User: This minibinder is designed against a GNAT family N-acetyltransferase from Pseudonocardiaceae. How does it sit?

Target: MSEVRAADPSEVDAVAGILVEAFQDDPVSRWVFPDAERRRAVSHPAFFGALLGAGFATGHVDVTADLTAAVIWLPASEGDDEPVVGLDRAEADRLGVLLGLMAGLEPPGPLWHAQFVGVRPGHQGRGIGGRLLRHGLDRADAEGVPTYLKAGSPDSTRLYRRLGFRDHGPAFRPPGGPPMQPMRRAPA

Starting binder: SDIQYVDLSKTSEIGAKAVALRREYRANPDLDEDELVERAAAKFPDEEARDRFRSAYRILKQL

Folding the sequences together gives this model.
């Protein structure tokens, strides 16, 4: 059974690869980056690369030792000033709408946000995501800090509820896109 | 124009203002939507930001 550990910053490309593969068919990702080939080769690598940089700088990046799953944890609304380079204008504008819909939904005060939790497609449905999240949840509990995320599917919502997350306000969706459900977990 | 420097904080702010304006219009549909959009866009400091705001708003109108 693969252990959960912190990723080394030198592993950024490998970890980005996990997330690119895990989110390739994600409905929210398909809404923001609708061209499948461009999403895989350009858009997701650029986006996840920037978010991983933020995770290494101010947050936590956790992986399974066999590099089949990864999570990016960021602190409360600490903006990343590094630009995402490589998106076209239409992608950037759709991302802006999505971020705008998310704006102000985070609970106030200190928190850890699980921004992206990805498991490679051939490894899903076997509790890997839950073990990966539990590692960061135990860390947040030791700090006495709540955790926050946005669930993008009924299956992930059920997982998060089993881990102690509860709905945090109403779901939202980009126009013509899938719903997302903000959820919060109080520290244990 | 091929190089997009997406400042996530600025991009989020533009999107949030578009979302807020769309909600205002939907709550008050007797208002002139185009006039509201142009008035709100004029508050941004440069034409690129205005165009991004208009684009975000246009995306929000689509269903």
């Amino acid at each position: 059974m693969s252990e959960v550990r912190a990723a080394d910053p030198s592993e950024v490309d490998a970890v980005a690869g996990i997330l690119v593969e895990a989110f390739q068919d994600d409905p929210v990702s398909r809404w923001v980056f609708p061209d499948a080939e461009r999403r895989r080769a350009v858009s997701h690598p650029a986006f996840f690369g920037a978010l991983l940089g933020a995770g290494f700088a101010t947050g936590h990046v956790d992986v399974t030792a066999d590099l089949t799953a990864a999570v990016i944890w960021l602190p409360a609304s600490e903006g990343d000033d590094e630009p995402v380079v490589g998106l076209d204008r239409a992608e950037a504008d759709r991302l802006g709408v999505l971020l705008g819909l998310m704006a102000g939904l985070e609970p106030p005060g200190p928190l850890w946000h699980a921004q992206f939790v990805g498991v490679r497609p051939g490894h899903q449905g076997r509790g890997i995501g839950g073990r990966l999240l539990r590692h960061g949840l135990d860390r947040a509990d030791a700090e006495g800090v709540p955790t926050y995320l946005k669930a993008g599917s009924p299956d992930s919502t059920r997982l998060y509820r089993r881990l102690g997350f509860r709905d945090h306000g109403p779901a939202f969706r980009p126009p013509g896109g899938p719903p997302m459900q903000p959820m919060r977990r109080a520290p244990a | 124009s091929d190089i997009q420097y997406v400042d996530l904080s600025k991009t989020s702010e533009i999107g949030a203002k578009a979302v807020a304006l769309r909600r205002e219009y939907r709550a008050n549909p007797d208002l002139d939507e185009d006039e509201l959009v142009e008035r709100a866009a004029a508050k941004f400091p440069d034409e690129e930001a205005r165009d991004r705001f208009r684009s975000a708003y246009r995306i929000l109108k689509q269903l």

Model: The structures and binding outcomes here are all computer predictions, not measurements. The binder's first strand lies along target residues Val84 to Leu87, with a backbone hydrogen bond from binder Val6 to target Val84. Its first and third helices rest on a target helix spanning Arg89 to Leu101. There, binder Arg52 and Ser55 engage target Asp93, while binder Ile59 and Leu60 cover target Val97.

User: What does Q4M/V6I do? In that strand, Gln4 lies against target Leu87, Asp88 and Arg89, and Val6 against Leu87.

Model: Predicted binding is improved, and this becomes the parent sequence, the best so far, on which the next round builds. Met4 forms a backbone hydrogen bond with target Leu87, while Ile6 keeps its bond to Val84 and packs against Val84 and Ala92. The greasier pair probably seats the strand better.

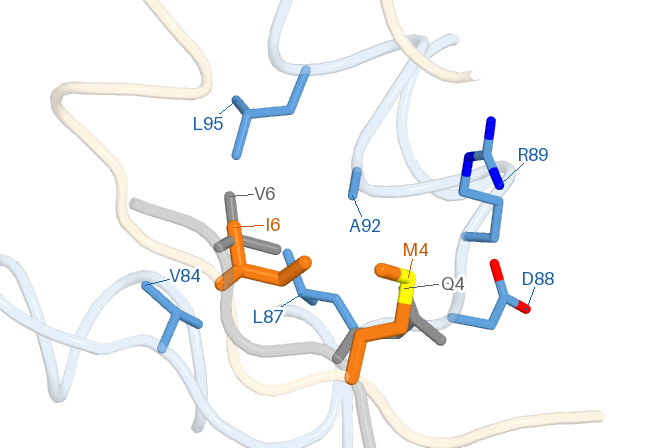
Q4M/V6I near target Val84, Leu87 and Arg89, with old side chains gray, new ones orange and target residues blue. The close-ups each come from a single predicted structure, whose polar contacts are dashed; only those that persist from model to model count as bonds in the text.

User: And S12P/D51N? Ser12, in the first helix, touches target Leu99; Asp51, in the third, has a backbone hydrogen bond to target Arg89.

Model: Predicted binding is greatly reduced. The binder shifts, Pro12 leaves target Leu99, and Asn51 finds no lasting partner. Proline lacks a backbone NH and may distort the helix, though the lost charge at 51 could also matter.

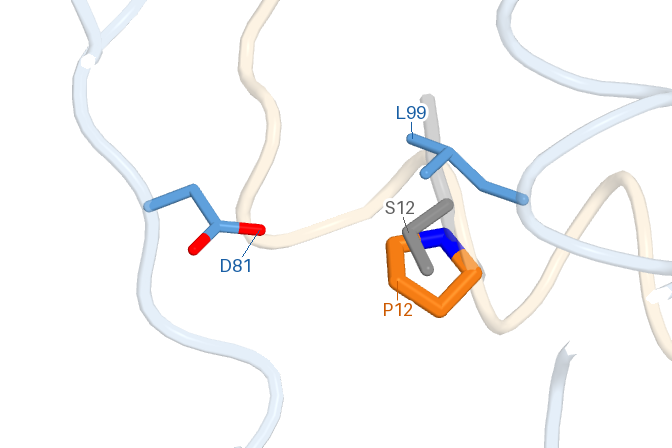
S12P beside target Asp81 and Leu99.

User: What about M4D/L60S? Met4 pairs with target Leu87 and touches Arg89; Leu60 covers target Val97 and Leu101.

Model: This reduces predicted binding. Asp4 loses the backbone bond, and Ser60 only grazes target Val97. Aspartate is a poor strand former and serine covers little hydrophobic surface, so either could be responsible.

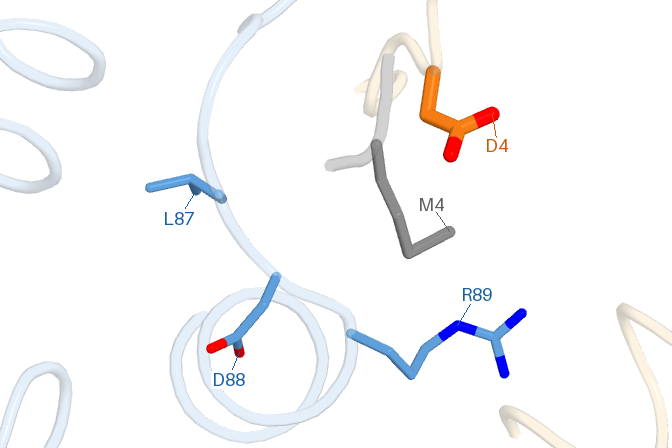
M4D with target Leu87, Asp88 and Arg89.

User: M4Q/S12Y restores glutamine at the position pairing with target Leu87 and enlarges the serine on Leu99. What follows?

Model: A large reduction in predicted binding. Gln4 keeps the backbone bond but leaves target Arg89, and Tyr12 reaches Leu99 and Ala103. Binder Leu60 and Leu63 lose target Leu101 and Trp31 respectively, so perhaps the ring nudges the helices apart from their partners.

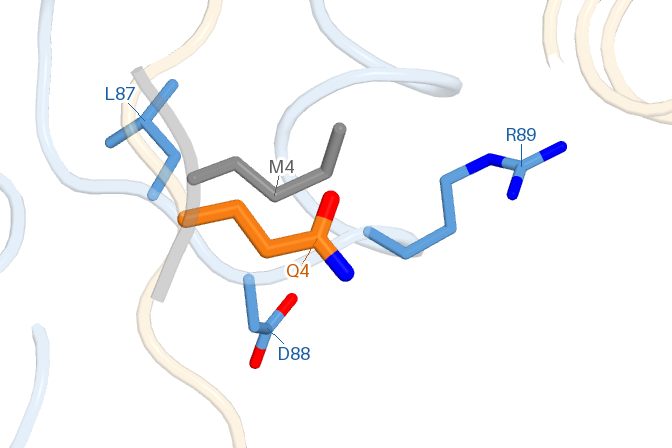
M4Q alongside target Leu87, Asp88 and Arg89.

User: How does T11Q/R52K fare? Thr11 brushes target Ala92, Leu95 and Gly96; Arg52 lies against target Arg89 and forms a salt bridge with Asp93.

Model: Predicted binding is sharply reduced. Gln11 bonds to the backbone of target Ala92, but Lys52 loses the salt bridge. Charge alone may not replace arginine's broad hydrogen-bonding tip, although Gln11 may share the blame.

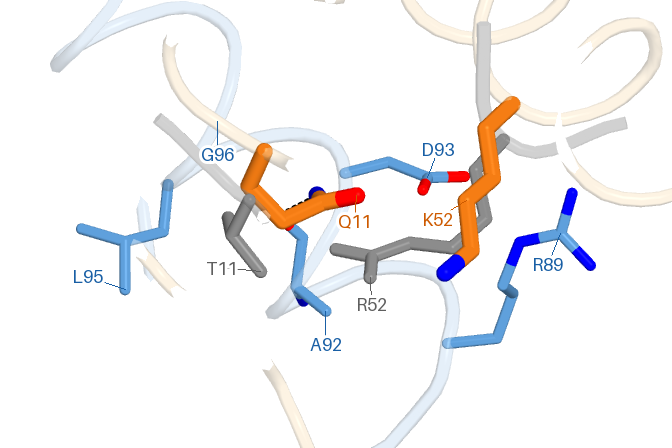
T11Q/R52K around target Arg89, Ala92 and Asp93.

User: And A56S/L63Y? Ala56, in the third helix, hardly reaches target Val97; the terminal Leu63 rests on target Trp31 and Pro175.

Model: Here predicted binding is reduced. Ser56 makes only glancing contact, Tyr63 trades target Trp31 for Gly176, and binder Leu60 loses target Leu101. Weaker hydrophobic packing at this end is a plausible cause.

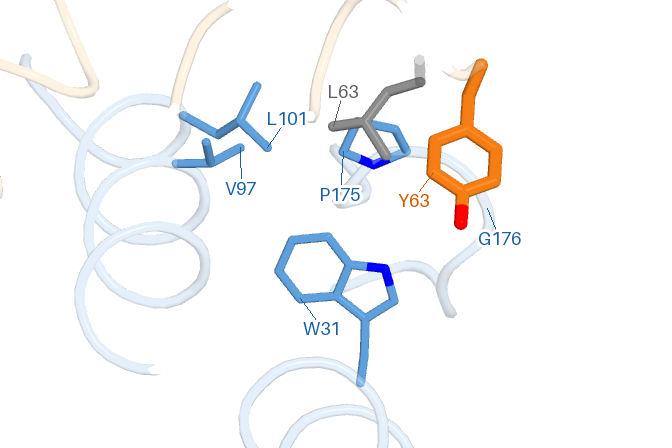
L63Y among target Trp31, Pro175 and Gly176.

User: What happens with D7P/I59M? Loop residue Asp7 sits against the like-charged target Asp81, and Ile59 nestles among target Trp31, Asp93, Arg94 and Val97.

Model: Predicted binding is much reduced. Pro7 touches target Glu82, Met59 misses Trp31, and binder Ile6 stops packing on target Val84. Proline may disturb the strand's exit, or methionine may fit less snugly than branched isoleucine.

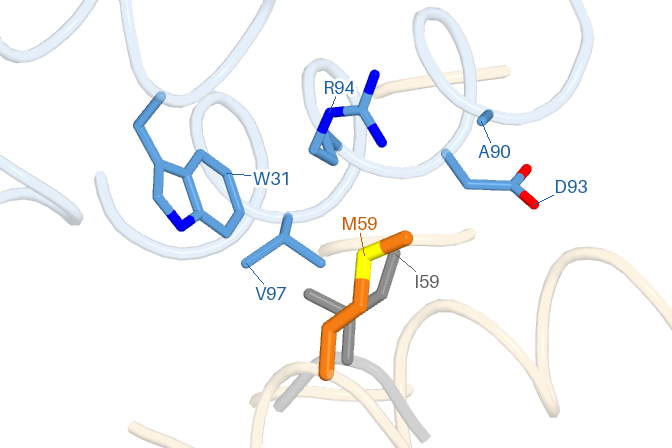
I59M with target Trp31, Asp93, Arg94 and Val97.

User: S1N/I59A shrinks that same isoleucine and replaces the terminal serine, which skims target Asp88. How does it do?

Model: Predicted binding is heavily reduced, and no reliable arrangement of the complex emerges. With Ser1 so peripheral, the likelier cause is the space alanine would leave beside target Trp31 and Val97.

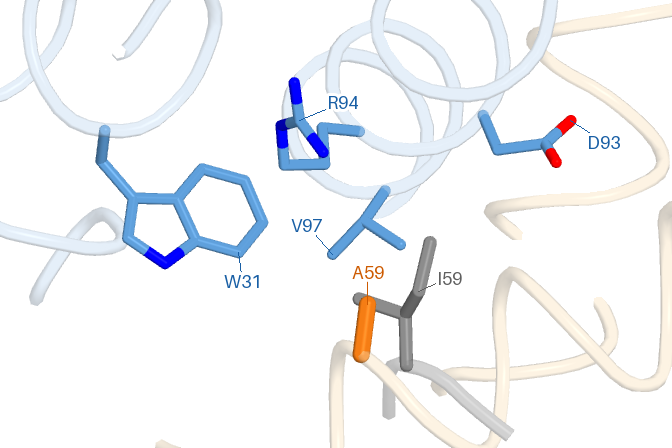
I59A and target Trp31, Asp93, Arg94 and Val97.

User: What of T11H/A16H in the first helix? Thr11 lightly touches target Ala92, Leu95 and Gly96, and Ala16 target Gly100 and Ala103.

Model: The pair reduces predicted binding. His11 bonds to the backbone of target Ala92 and His16 meets Ala103, while binder Ser55 loses some contact with target Asp93. The mostly added contacts do not explain the result.

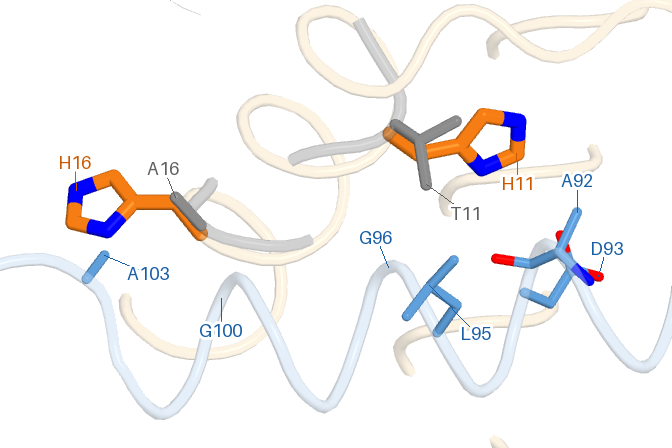
T11H/A16H near target Ala92, Gly96 and Ala103.

User: And D2K/A56W? Asp2 just brushes target Leu87 and Asp88, as Ala56 does Val97.

Model: Predicted binding is strongly reduced. Lys2 has no steady partner. Trp56 bonds to target Asp93 and covers Gly96 and Val97, but binder Ile6 loses its backbone bond, and binder Leu8 and Ser12 lose contacts too. The bulky ring may lever the binder away.

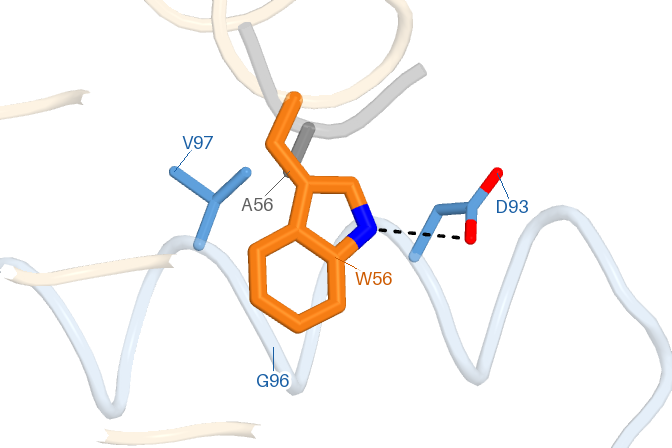
A56W facing target Asp93, Gly96 and Val97.

User: What about Y5T/A56M? Tyr5, in the strand, lies on target Pro83 and Val85, and Ala56 is still scarcely touching Val97.

Model: Predicted binding is improved, giving a new parent sequence. Thr5 keeps target Val85, and Met56 spreads over Asp93, Gly96 and Val97. Binder Arg52 gains a bond to target Ala92's backbone, though Leu60 loses target Leu101. Threonine suits strands, and flexible methionine probably fills the space over glycine without crowding; either may help.

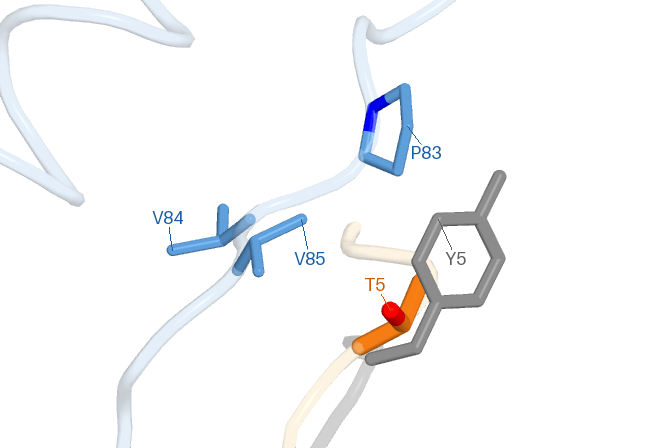
Y5T beside target Pro83, Val84 and Val85.

User: Then A16S/I59D? Ala16 grazes target Gly100 and Ala103, while Ile59 occupies its niche by target Trp31 and Val97.

Model: The result is severely reduced predicted binding. Ser16 stays marginal, and Asp59 makes only faint contacts. Placing an acid on hydrophobic surface, next to target Asp93, is the probable cost.

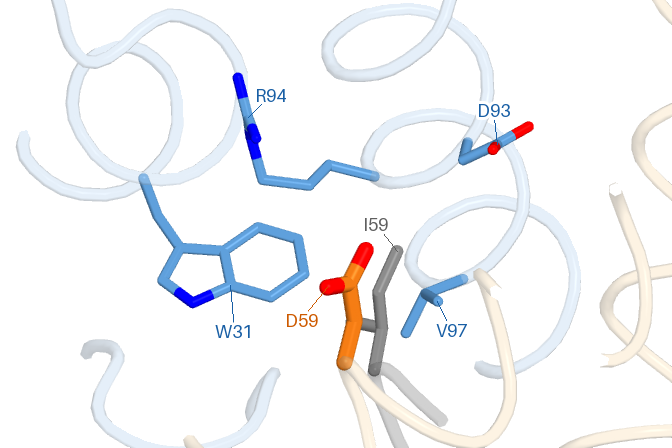
I59D among target Trp31, Asp93, Arg94 and Val97.

User: How about D2E/S55G? Asp2 now has no stable contact, and Ser55 hydrogen-bonds to target Asp93.

Model: Predicted binding is essentially unchanged, so the parent sequence stays. Glu2 gains a backbone bond with target Arg89, while Gly55 gives up the bond to Asp93. The effects may cancel, or both may be small.

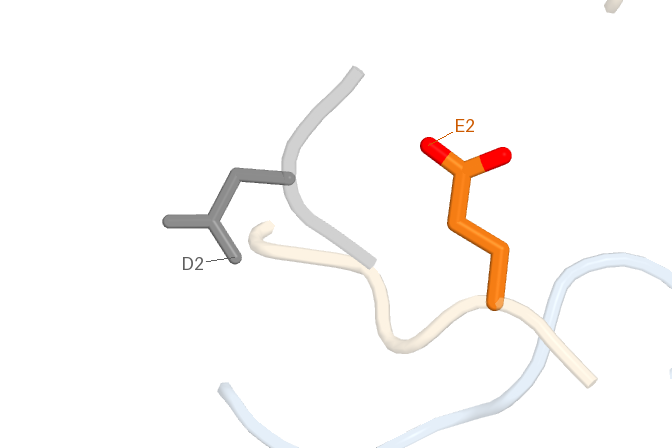
D2E, with the old binder overlaid on the new pose and no target residue near enough to draw.

User: And L8S/V19A? These first-helix residues rest on target Asp81 and Val84, and on target Gly100 and Leu101, respectively.

Model: Predicted binding is reduced. Ser8 loses steady contact and Ala19 hardly reaches target Leu101. The binder moves, breaking its strand's bonds to target Val84 and Gly86, which suggests that these hydrophobic side chains help hold the strand in place.

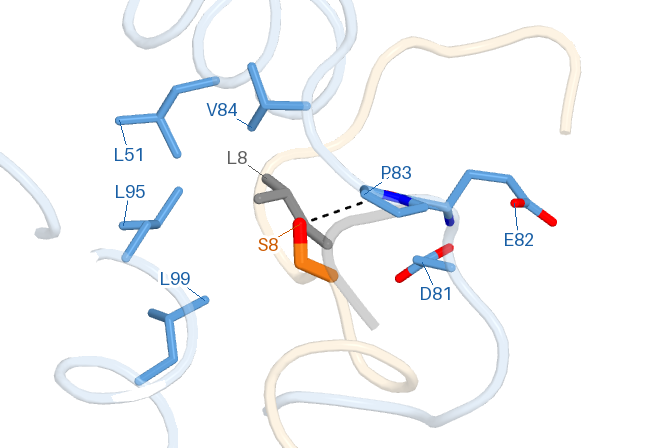
L8S near target Leu51, Asp81, Val84 and Leu99.

User: What does D7Y/S12E do? Asp7 remains near the negative target Asp81, and Ser12 touches Leu99.

Model: It improves predicted binding and becomes the parent sequence. Tyr7 lies along target Asp81, Glu82 and Pro83, and Glu12 spans Leu99 and Ala103. Binder Leu8 now reaches target Phe47 and Leu51, and gains a backbone bond to Asp81. Relieving charge repulsion may let this region settle closer, though Glu12 could contribute too.

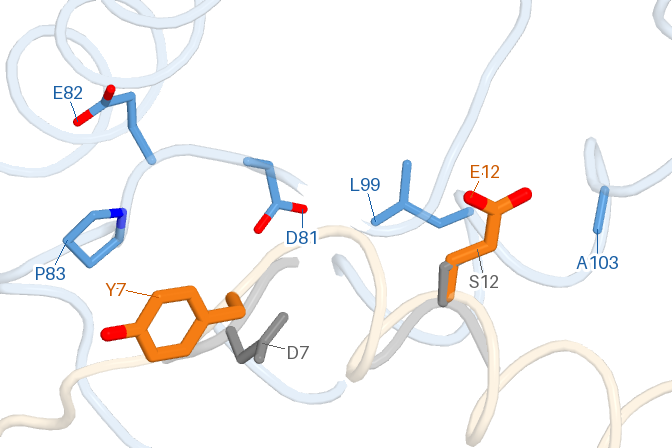
D7Y/S12E with target Asp81, Glu82, Pro83, Leu99 and Ala103.

User: And M4E/D51R? Met4 now pairs with target Gly86 and Leu87 and touches Asp88 and Arg89; Asp51 only skims target Arg89.

Model: Predicted binding is about the same, and neither mutation is kept. Glu4 retains the backbone bonds and forms a salt bridge with target Arg89. Arg51 bridges to target Asp93 but also approaches the positive Arg89. That repulsion, or the cost of pulling charges from water, may offset the gains.

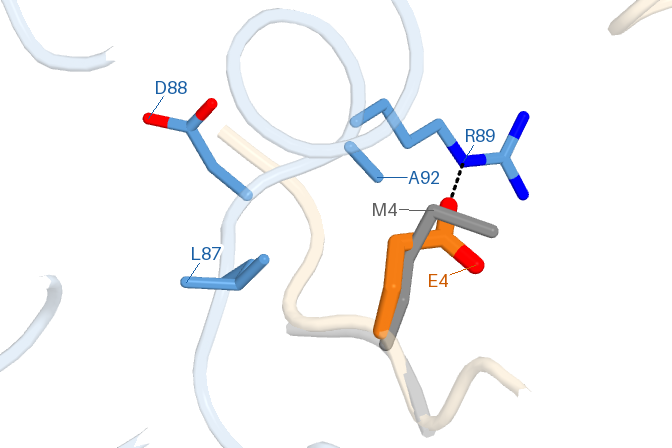
M4E beside target Leu87, Asp88, Arg89 and Ala92.

User: What comes of E13R/M56F? Glu13, in the first helix, has no regular partner; Met56 covers target Asp93, Gly96 and Val97.

Model: Reduced predicted binding. Arg13 also stays free, and Phe56 covers the same residues as methionine, but binder Ile3 and Met4 lose target Asp88, and Leu8 loses target Phe47. As with tryptophan, a rigid ring here may displace the binder.

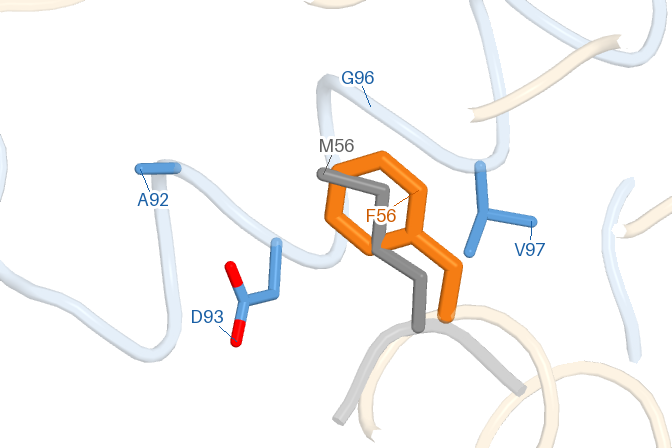
M56F over target Asp93, Gly96 and Val97.

User: And S9Q/G15Y, also in the first helix? Ser9 bonds to target Asp81 through backbone and side chain; Gly15 sits lightly against target Gly96 and Gly100.

Model: Predicted binding is greatly reduced. Gln9 loses the side-chain bond. Tyr15 covers target Gly96, Val97, Gly100 and Leu101, but binder Val19 loses the latter pair. The ring probably wedges the helices apart, although the lost bond may count too.

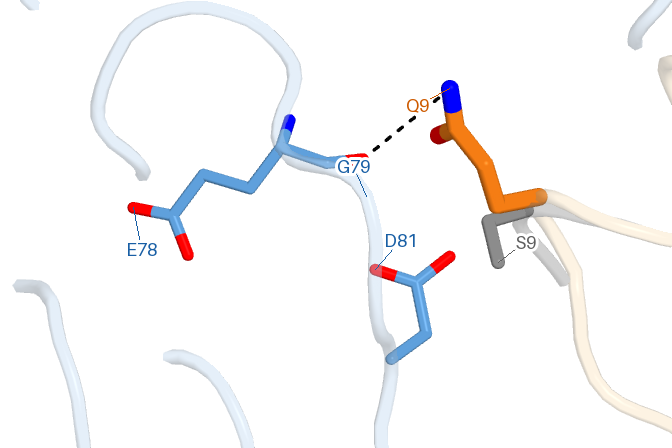
S9Q near target Glu78, Gly79 and Asp81.

User: Which design is best overall, and what does this target want?

Model: The best carries Q4M/Y5T/V6I/D7Y/S12E/A56M. Its predicted binding is greatly improved over the start, and its interface is modelled with confidence.

Final binder: SDIMTIYLSKTEEIGAKAVALRREYRANPDLDEDELVERAAAKFPDEEARDRFRSMYRILKQL

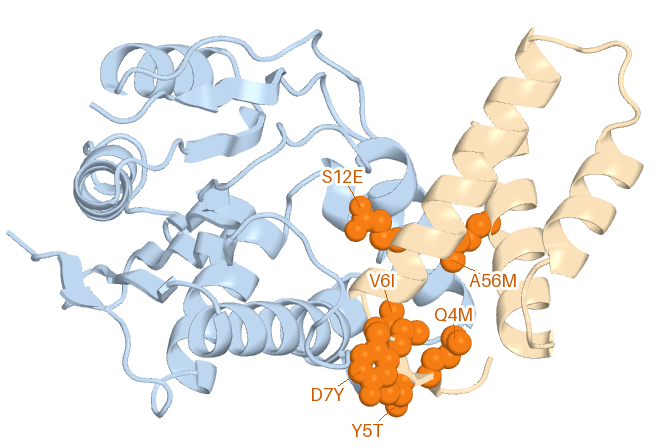
The final complex, with the target pale blue, the binder pale orange and side chains that differ from the start as orange spheres.

Because mutations came in pairs, individual preferences are inferences. The predictions favor a binder strand paired with target Val84 to Leu87, carrying Met4, Thr5 and Ile6, with glutamate apparently tolerated at 4. Next, they favor uncharged Tyr7 along the target's acidic loop, Leu8 reaching target Phe47 and Leu51, and Ser9 bonding to target Asp81.

Against the target helix, they favor binder Glu12 over target Leu99, Val19 on target Leu101, and Arg52 bridging to target Asp93. Flexible Met56, branched Ile59, Leu60 and Leu63 supply hydrophobic cover from target Gly96 and Val97 across to Trp31 and Pro175.

They argue against rings at binder positions 12, 15 and 56, proline at 7 or 12, larger polar residues at 11, lysine at 52, and trimming the hydrophobic anchors. Every replacement tried at 59 accompanies a large predicted loss. An added contact seems worthwhile only when the strand and both helices stay seated.